# Side-chain swaps in a minibinder against an AraC family regulator

The target is an AraC family transcriptional regulator from Chryseobacterium.

Target sequence: MIFTRSWYLCRKHFDVEEYKKRIVKTIQFIDNNLDTELSLEKVAEIAAYSPFHFHRIFRIITDETVQNYITRKRIEKSAFYLALRKNLTVKDIYHQFGFSNHSAFNKTFKKYYGKSPSEFRKLAPENFQ

Starting binder sequence: MSEFEELKELIIKYAKSPNPVFYQIKYHFKIKKLVDSGSEDAKELIKVYTESFDISEKELMDLLKNN

Modelled complex:
């Protein structure tokens, strides 16, 4: 009931500019909602694509999966908060960004930054001046 | 070029880098020093920073107060 005219307007097969525009919109949504539940279905709905079509298009345009993108952005935001939100514990931060436990967060964080979250936090003021 | 103008250009440049978070943290602390000193230059840098790193001015001000 909601979407027939939107579908009609999106019939062009290789309108690369329209694909990029929708992916940019989706990226903005992800980046502003990293502290919420982000499912493939929710994100694809923002782009007005089926989940399968969205997943394929996202990988083509960005060269990574949407799940890897979300994880990477959550780790980046976590690093920013570790450095700047001294009133929040490491646990407060990883819970905020969708990690279920300390071990998973540590492993992922080390993958991206080569240091544990606690080690990274100790570096923040002196190493960023 | 002044140190202030150089800092603006560096913020814009490094916000576009492949891994911008390290620079985002670095320039947050530089802006905090200017704000703490009462510098009027901080207002313009806040604008450049928030536009470059896609962070709201409200969120940045909250972070500056909680450092």
């Amino acid at each position: 009931m909601i979407f027939t005219r939107s579908w009609y307007l999106c019939r062009k097969h290789f309108d690369v500019e329209e694909y990029k525009k929708r992916i940019v919109k989706t990226i903005q949504f992800i980046d502003n909602n990293l502290d919420t539940e982000l499912s493939l279905e929710k994100v694809a709905e923002i782009a007005a694509y089926s989940p399968f079509h969205f997943h394929r298009i996202f990988r083509i345009i960005t060269d990574e999966t949407v799940q890897n993108y979300i994880t990477r952005k959550r780790i980046e935001k976590s690093a920013f908060y570790l450095a700047l939100r001294k009133n929040l514990t490491v646990k407060d931060i990883y819970h905020q960004f969708g990690f279920s436990n300390h071990s998973a967060f540590n492993k992922t964080f080390k993958k991206y930054y080569g240091k544990s979250p606690s080690e990274f936090r100790k570096l923040a003021p002196e190493n960023f001046q | 070029m002044s140190e202030f103008e150089e800092l603006k250009e560096l913020i814009i440049k490094y916000a576009k880098s492949p891994n911008p978070v390290f620079y985002q943290i670095k320039y947050h602390f530089k802006i905090k020093k200017l704000v703490d000193s009462g510098s009027e230059d901080a207002k313009e840098l806040i604008k450049v920073y928030t536009e470059s790193f896609d962070i709201s001015e409200k969120e940045l001000m909250d972070l500056l107060k909680n450092n």

All structures and binding outcomes here are computed predictions, not experimental measurements.

## Round 1: K26E and Y49A

The binder's Lys26, in helix 2, becomes glutamate, and Tyr49, in helix 3, becomes alanine. Neither has assignable contacts, because the starting design cannot be placed reliably on the target. Incorporating both swaps is predicted to reduce affinity.

Placement remains uncertain. Either the charge reversal or the lost ring could be responsible, and the starting sequence stays as the working design.

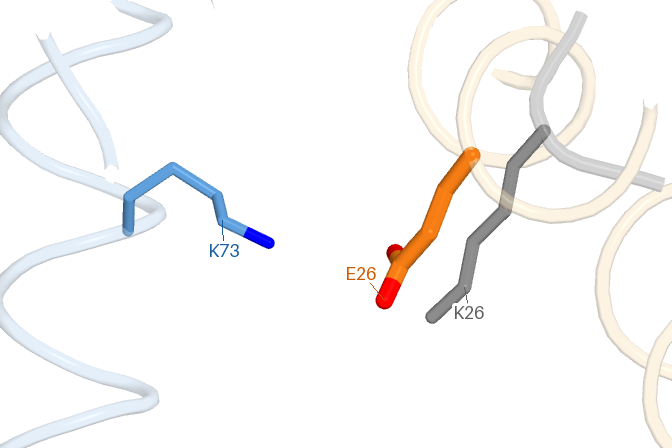
K26E with the old binder overlaid on the new pose, showing the old side chain in gray, the new in orange and target Lys73 in blue. The close-ups each come from a single predicted structure, whose polar contacts are dashed; the text counts only contacts that most of the models share.

## Round 2: L63W

Leu63, in binder helix 4 and without known partners, becomes tryptophan. With L63W in place, the binder is predicted to roughly match the working design.

The larger hydrophobic side chain brings no settled binding mode, and leucine stays.

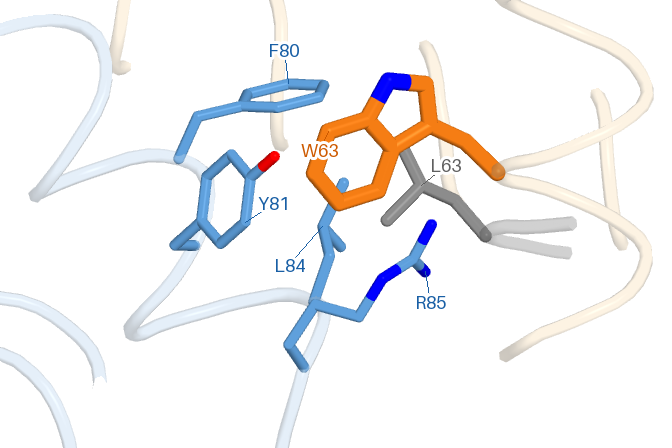
L63W with target Phe80, Tyr81, Leu84 and Arg85.

## Round 3: I55L and N66R

The binder's loop residue Ile55 becomes leucine, and Asn66, in helix 4, becomes arginine. Neither has established contacts. Once these swaps are made, the modelled interaction is undermined.

No dependable pose emerges, and the effect of altered branching cannot be separated from that of added positive charge. Both swaps are dropped.

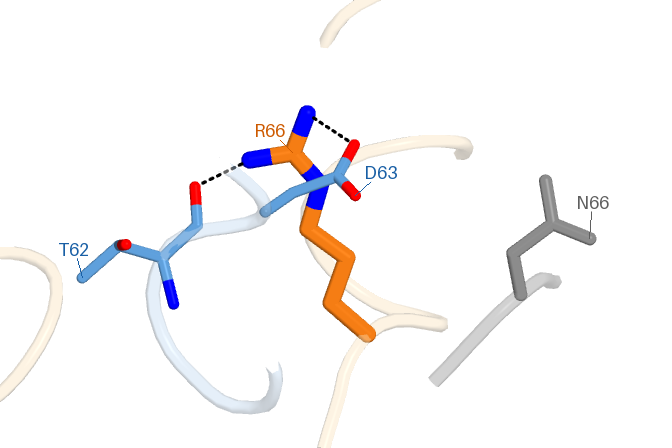
N66R with target Thr62 and Asp63, the old binder overlaid on the new pose.

## Round 4: I25G

Ile25, in binder helix 2 and with its partners unresolved, becomes glycine. I25G appears detrimental to predicted binding.

The pose is still unclear. Glycine removes hydrophobic surface and tends to destabilize helices, and either effect could explain the loss. Isoleucine is retained.

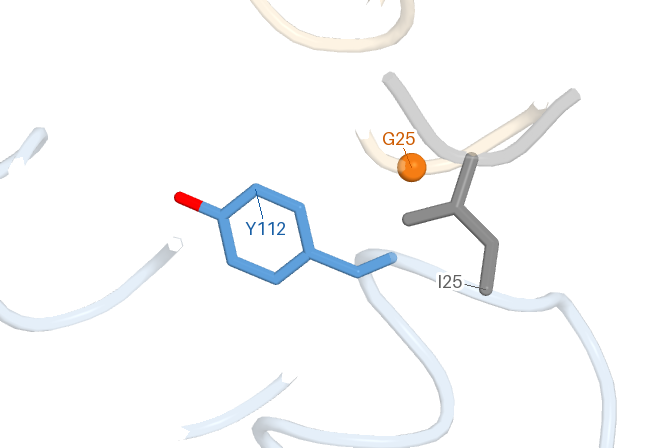
I25G with target Tyr112, the old binder overlaid on the new pose.

## Round 5: V21L

Val21, early in binder helix 2 and as yet without defined contacts, becomes leucine. For this binder, V21L hinders computed binding.

The longer side chain may fit less well, though there is no trustworthy pose to confirm it. Valine stays.

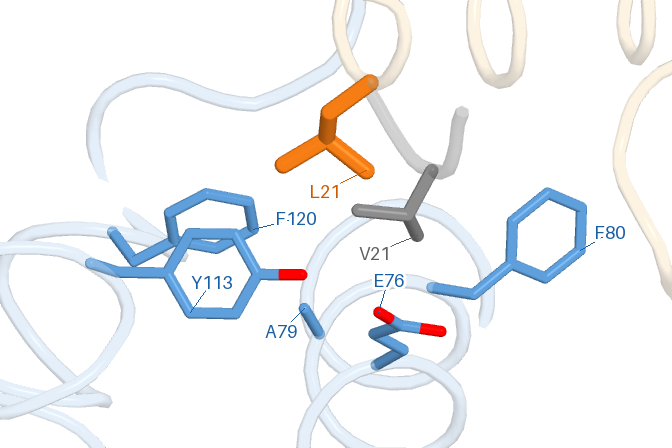
V21L with target Glu76, Ala79, Phe80, Tyr113 and Phe120.

## Round 6: K26L

The binder's Lys26, its partners still unknown, now becomes leucine. Following K26L, the modelled complex shows impaired binding.

Contacts remain unresolved. Both replacements of this lysine remove a positive charge, which may matter, although K26E came with a second swap. Lysine is kept.

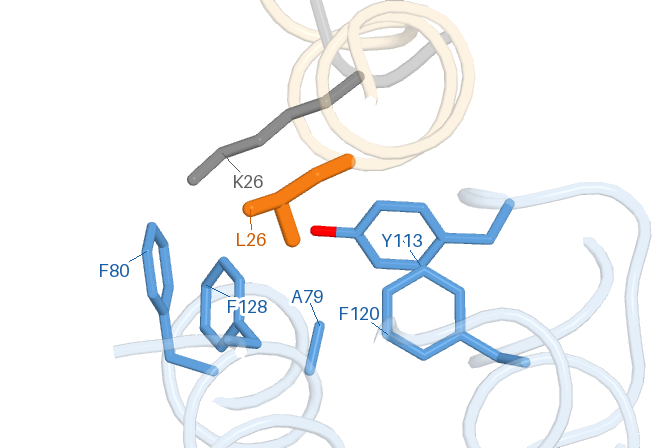
K26L with target Ala79, Phe80, Tyr113, Phe120 and Phe128, the old binder overlaid on the new pose.

## Round 7: N19W

Asn19, in the binder loop before helix 2 and without assigned contacts, becomes tryptophan. Incorporating N19W is expected to reduce affinity.

No reliable interface explains the result. Asparagine often caps the start of a helix, a role tryptophan would probably fill poorly. The swap is discarded.

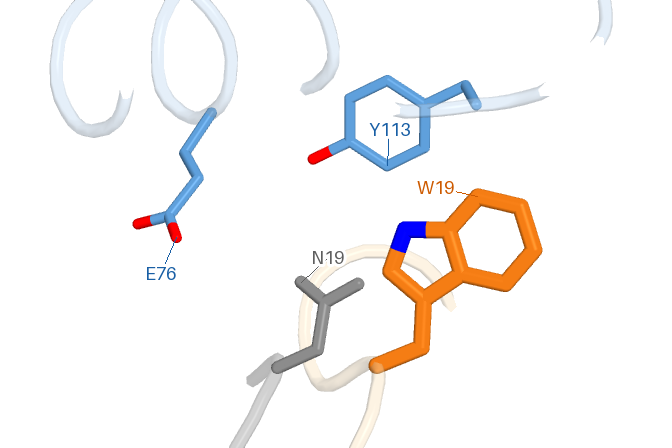
N19W with target Glu76 and Tyr113.

## Round 8: F29Y

Phe29, in binder helix 2 and with no defined partners, gains a hydroxyl to become tyrosine. With F29Y in place, predicted binding is about level with the working design.

The pose stays uncertain. Preserving the ring may make this a mild change, and it is not carried forward.

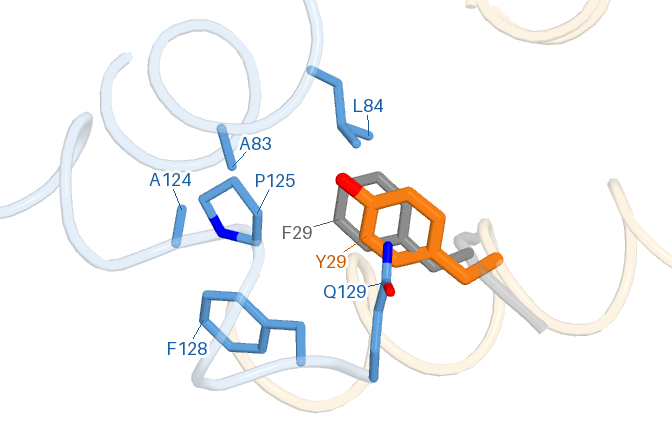
F29Y with target Ala83, Leu84, Pro125 and Phe128.

## Round 9: V21K

The binder's Val21, still lacking clear contacts, becomes lysine. Once V21K is made, the predicted interaction is weakened.

This variant cannot be placed with confidence either. Together with V21L, it suggests that the position disfavors longer side chains, charged or not. Valine remains.

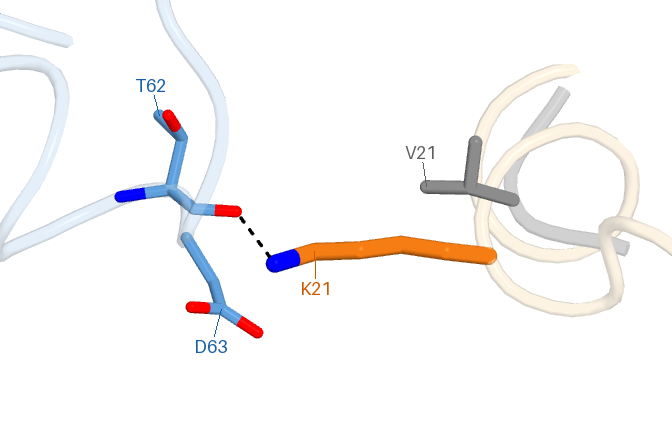
V21K with target Thr62 and Asp63, the old binder overlaid on the new pose.

## Round 10: N66E

Asn66, in binder helix 4 and without an established partner, becomes glutamate. N66E appears beneficial to computed binding.

The binder now adopts a well-defined pose, in which its Glu66 forms a salt bridge with target Arg85. Charge complementarity probably helps anchor helix 4, consistent with the poorer result of the pair that put arginine here. N66E enters the working design.

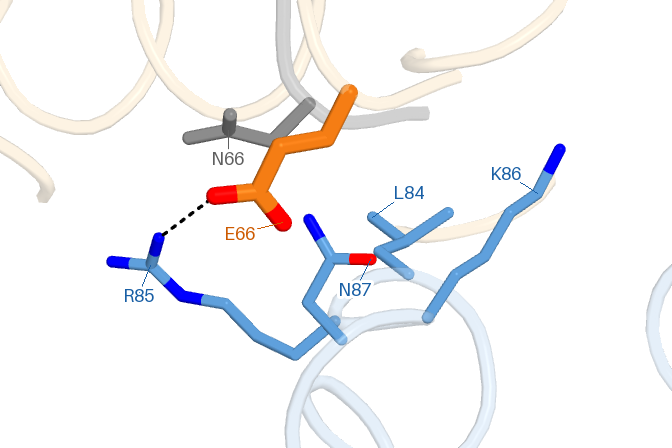
N66E with target Leu84, Arg85, Lys86 and Asn87.

## Round 11: V21A

The binder's Val21 now nestles against target Ala79, Phe80 and Tyr113, and is shortened to alanine. For this binder, V21A is predicted to hinder binding.

The pose becomes uncertain again. Alanine's single methyl group probably underfills this hydrophobic patch, so valine stays.

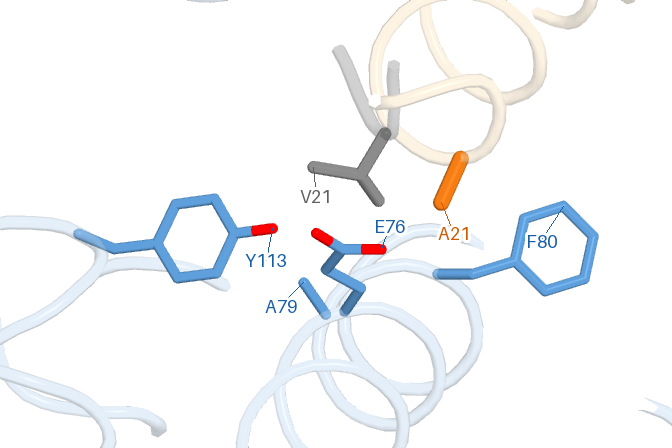
V21A with target Glu76, Ala79, Phe80 and Tyr113.

## Round 12: D54N

The binder's loop residue Asp54 lies near target Asp31, another negative charge, and becomes asparagine. Following D54N, the complex shows greatly improved predicted binding.

Binder Asn54 rests against target Asp31 and hydrogen-bonds to it. The backbone of binder Ser56 gains a hydrogen bond to target Asn32, while binder Glu59 loses its packing against target Tyr81. The amide likely turns repulsion into attraction with almost no change in size. D54N joins the working design.

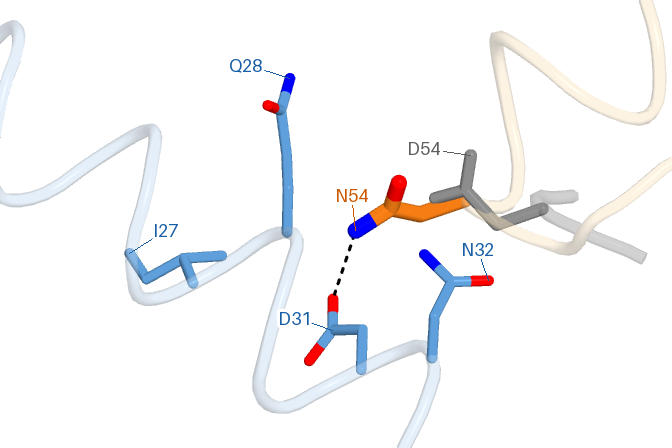
D54N with target Ile27, Gln28, Asp31 and Asn32.

## Round 13: H28I

His28, in binder helix 2, touches target Leu84 and becomes isoleucine. Incorporating H28I is predicted to reduce affinity sharply.

Binder Ile28 contacts target Phe80 and Leu84, and binder Ile25 picks up target Leu84 and Phe120. However, the binder's Asn54 and Ser56 lose their links to target Asp31 and Asn32. The beta-branched side chain may shift the binder, gaining local packing at the expense of the loop. Histidine is retained.

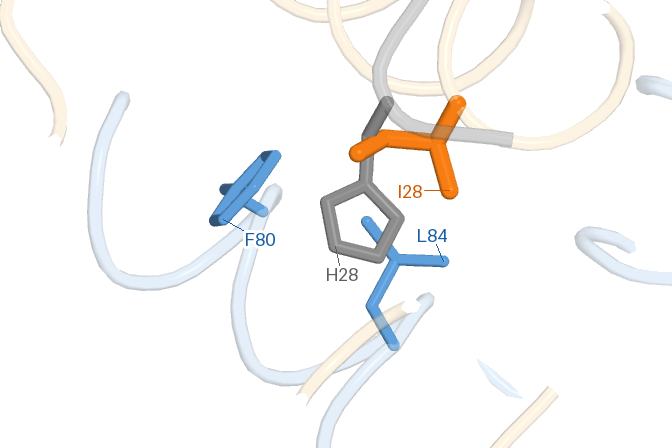
H28I with target Phe80 and Leu84.

## Round 14: V21F

The binder's Val21, seated against target Ala79, Phe80 and Tyr113, becomes phenylalanine. With V21F in place, the binder is expected to fall far short of the working design.

The defined pose is lost. The ring probably overfills a site suited to valine, and the swap is rejected.

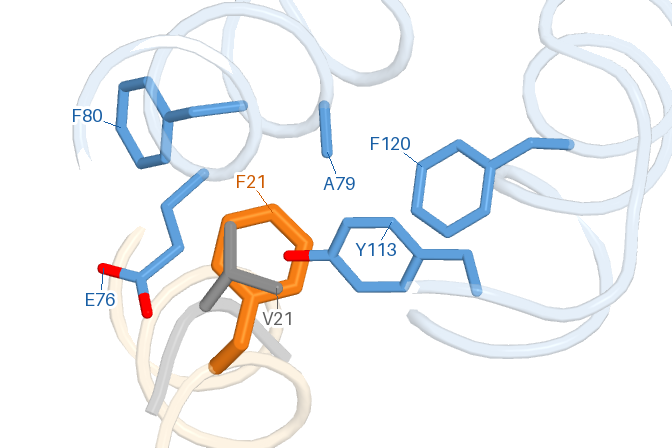
V21F with target Glu76, Ala79, Phe80, Tyr113 and Phe120.

## Round 15: L63Y

The binder's Leu63 lies against target Phe80, Tyr81 and Arg85, and becomes tyrosine. Once L63Y is made, the modelled interaction is severely undermined.

No reliable placement survives. A rigid ring with a polar tip may suit this site poorly. Size alone is an uncertain explanation, since tryptophan was about neutral, albeit in a design with no settled pose to lose. Leucine stays.

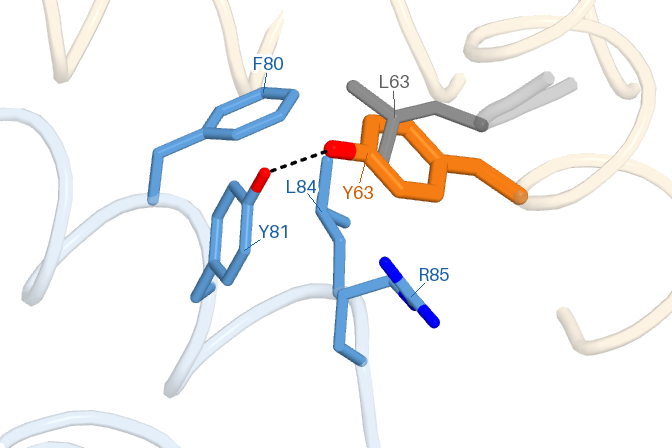
L63Y with target Phe80, Tyr81, Leu84 and Arg85.

## Round 16: N54D and N67Q

The binder's Asn54, hydrogen-bonded to target Asp31, reverts to aspartate. Its terminal Asn67, which has no persistent target contact, becomes glutamine. The pair appears detrimental to predicted binding.

Binder Gln67 hydrogen-bonds to the backbone of target Leu84, but binder Asp54 again faces target Asp31, and binder Ser56 loses its bond to target Asn32. Given round 12, restored repulsion is the likely cause. Neither swap is kept.

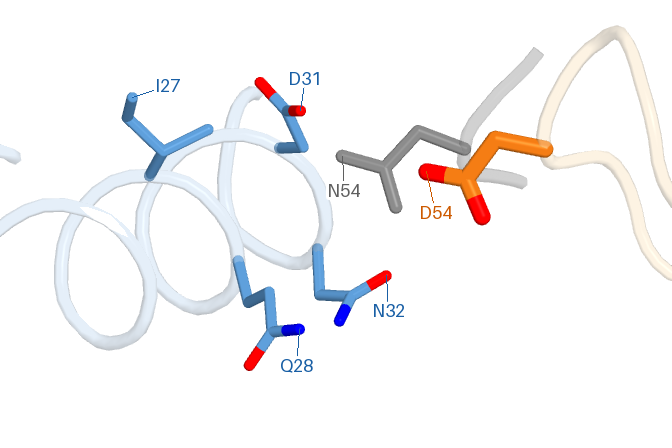
N54D with target Ile27, Gln28, Asp31 and Asn32.

## Round 17: H28F and F29Y

In binder helix 2, His28 becomes phenylalanine and Phe29 becomes tyrosine. Both old residues touch target Leu84, and the latter also meets target Phe128. For this binder, the pair helps computed binding.

Both new rings contact target Leu84, and binder Tyr29 trades target Phe128 for Pro125. Binder Ile25 gains target Phe120, while binder Ser56 loses its bond to target Asn32. Unlike isoleucine, phenylalanine keeps a flat ring at position 28, which may suit this surface. F29Y alone was about neutral, but in an earlier design, so neither swap can take sole credit. Both enter the working design.

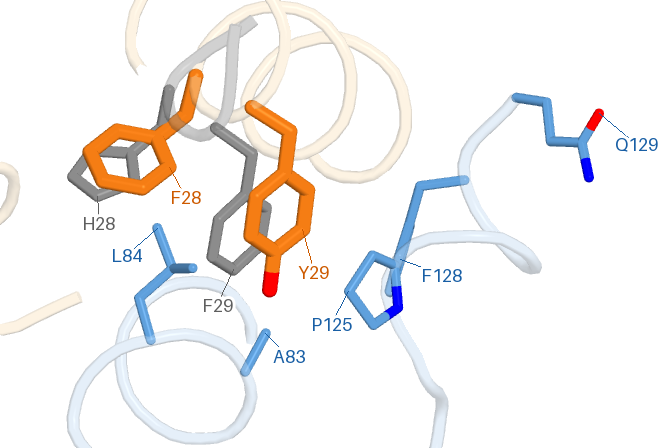
H28F and F29Y with target Ala83, Leu84, Pro125, Phe128 and Gln129.

## Round 18: V21A

The binder's Val21, still against target Ala79, Phe80 and Tyr113, becomes alanine in this updated background. Following V21A, the modelled complex shows impaired binding.

Binder Ala21 touches target Glu76 instead, and binder Asn54 loses its hold on target Asp31. Underfilling the patch may reposition the binder enough to disturb the loop. Valine is kept.

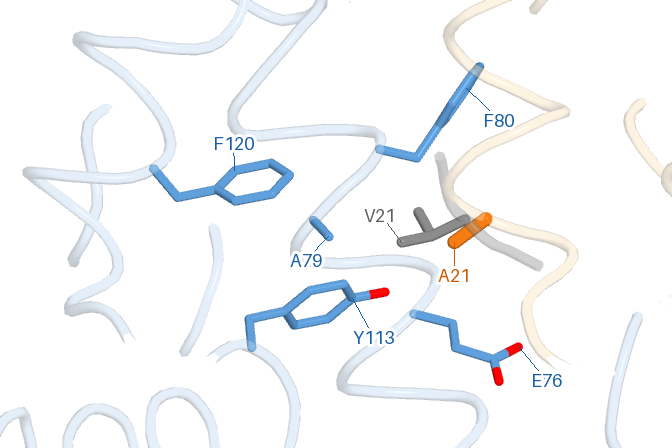
V21A with target Glu76, Ala79, Phe80, Tyr113 and Phe120.

## What the target wants from a binder

The best design overall comes from round 17 and carries H28F, F29Y, D54N and N66E. It has a confidently modelled interface and is predicted to bind far better than the start.

Final binder sequence: MSEFEELKELIIKYAKSPNPVFYQIKYFYKIKKLVDSGSEDAKELIKVYTESFNISEKELMDLLKEN

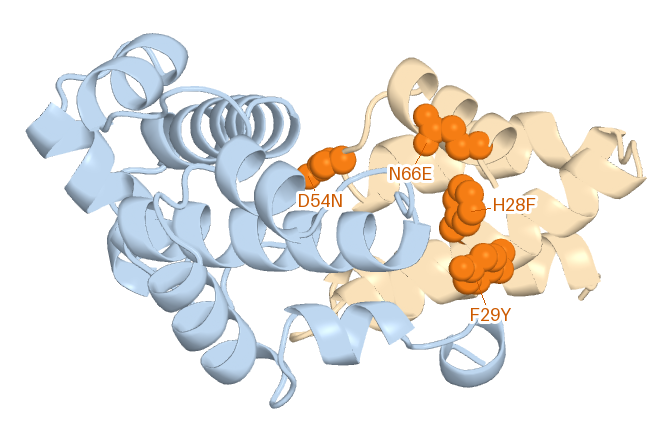
The final complex, with the target pale blue, the binder pale orange and side chains that differ from the start as orange spheres.

The predictions favor a largely hydrophobic face on binder helix 2. Valine at position 21 fits against target Ala79, Phe80 and Tyr113, and outperforms every smaller or larger replacement tried. Binder Phe22 and Ile25 cover target Phe120 and Phe128, with the isoleucine also reaching target Phe80 and Ala83. Binder Lys26 lies along target Phe128 and Gln129, and aromatic rings at binder positions 28 and 29 suit target Leu84.

On helix 4, they favor leucine at binder position 63, against target Phe80, Leu84 and Arg85, flanked by acidic residues. Binder Glu59 pairs with target Lys77, and binder Glu66 with target Arg85. In the preceding loop, a neutral amide at binder position 54 suits target Asp31.

The predictions argue against a negative charge at binder position 54, glycine at 25, leucine at 26, isoleucine at 28, tyrosine at 63 and tryptophan at 19. They also caution against extra hydrophobic packing that costs the loop its hydrogen bond to target Asp31.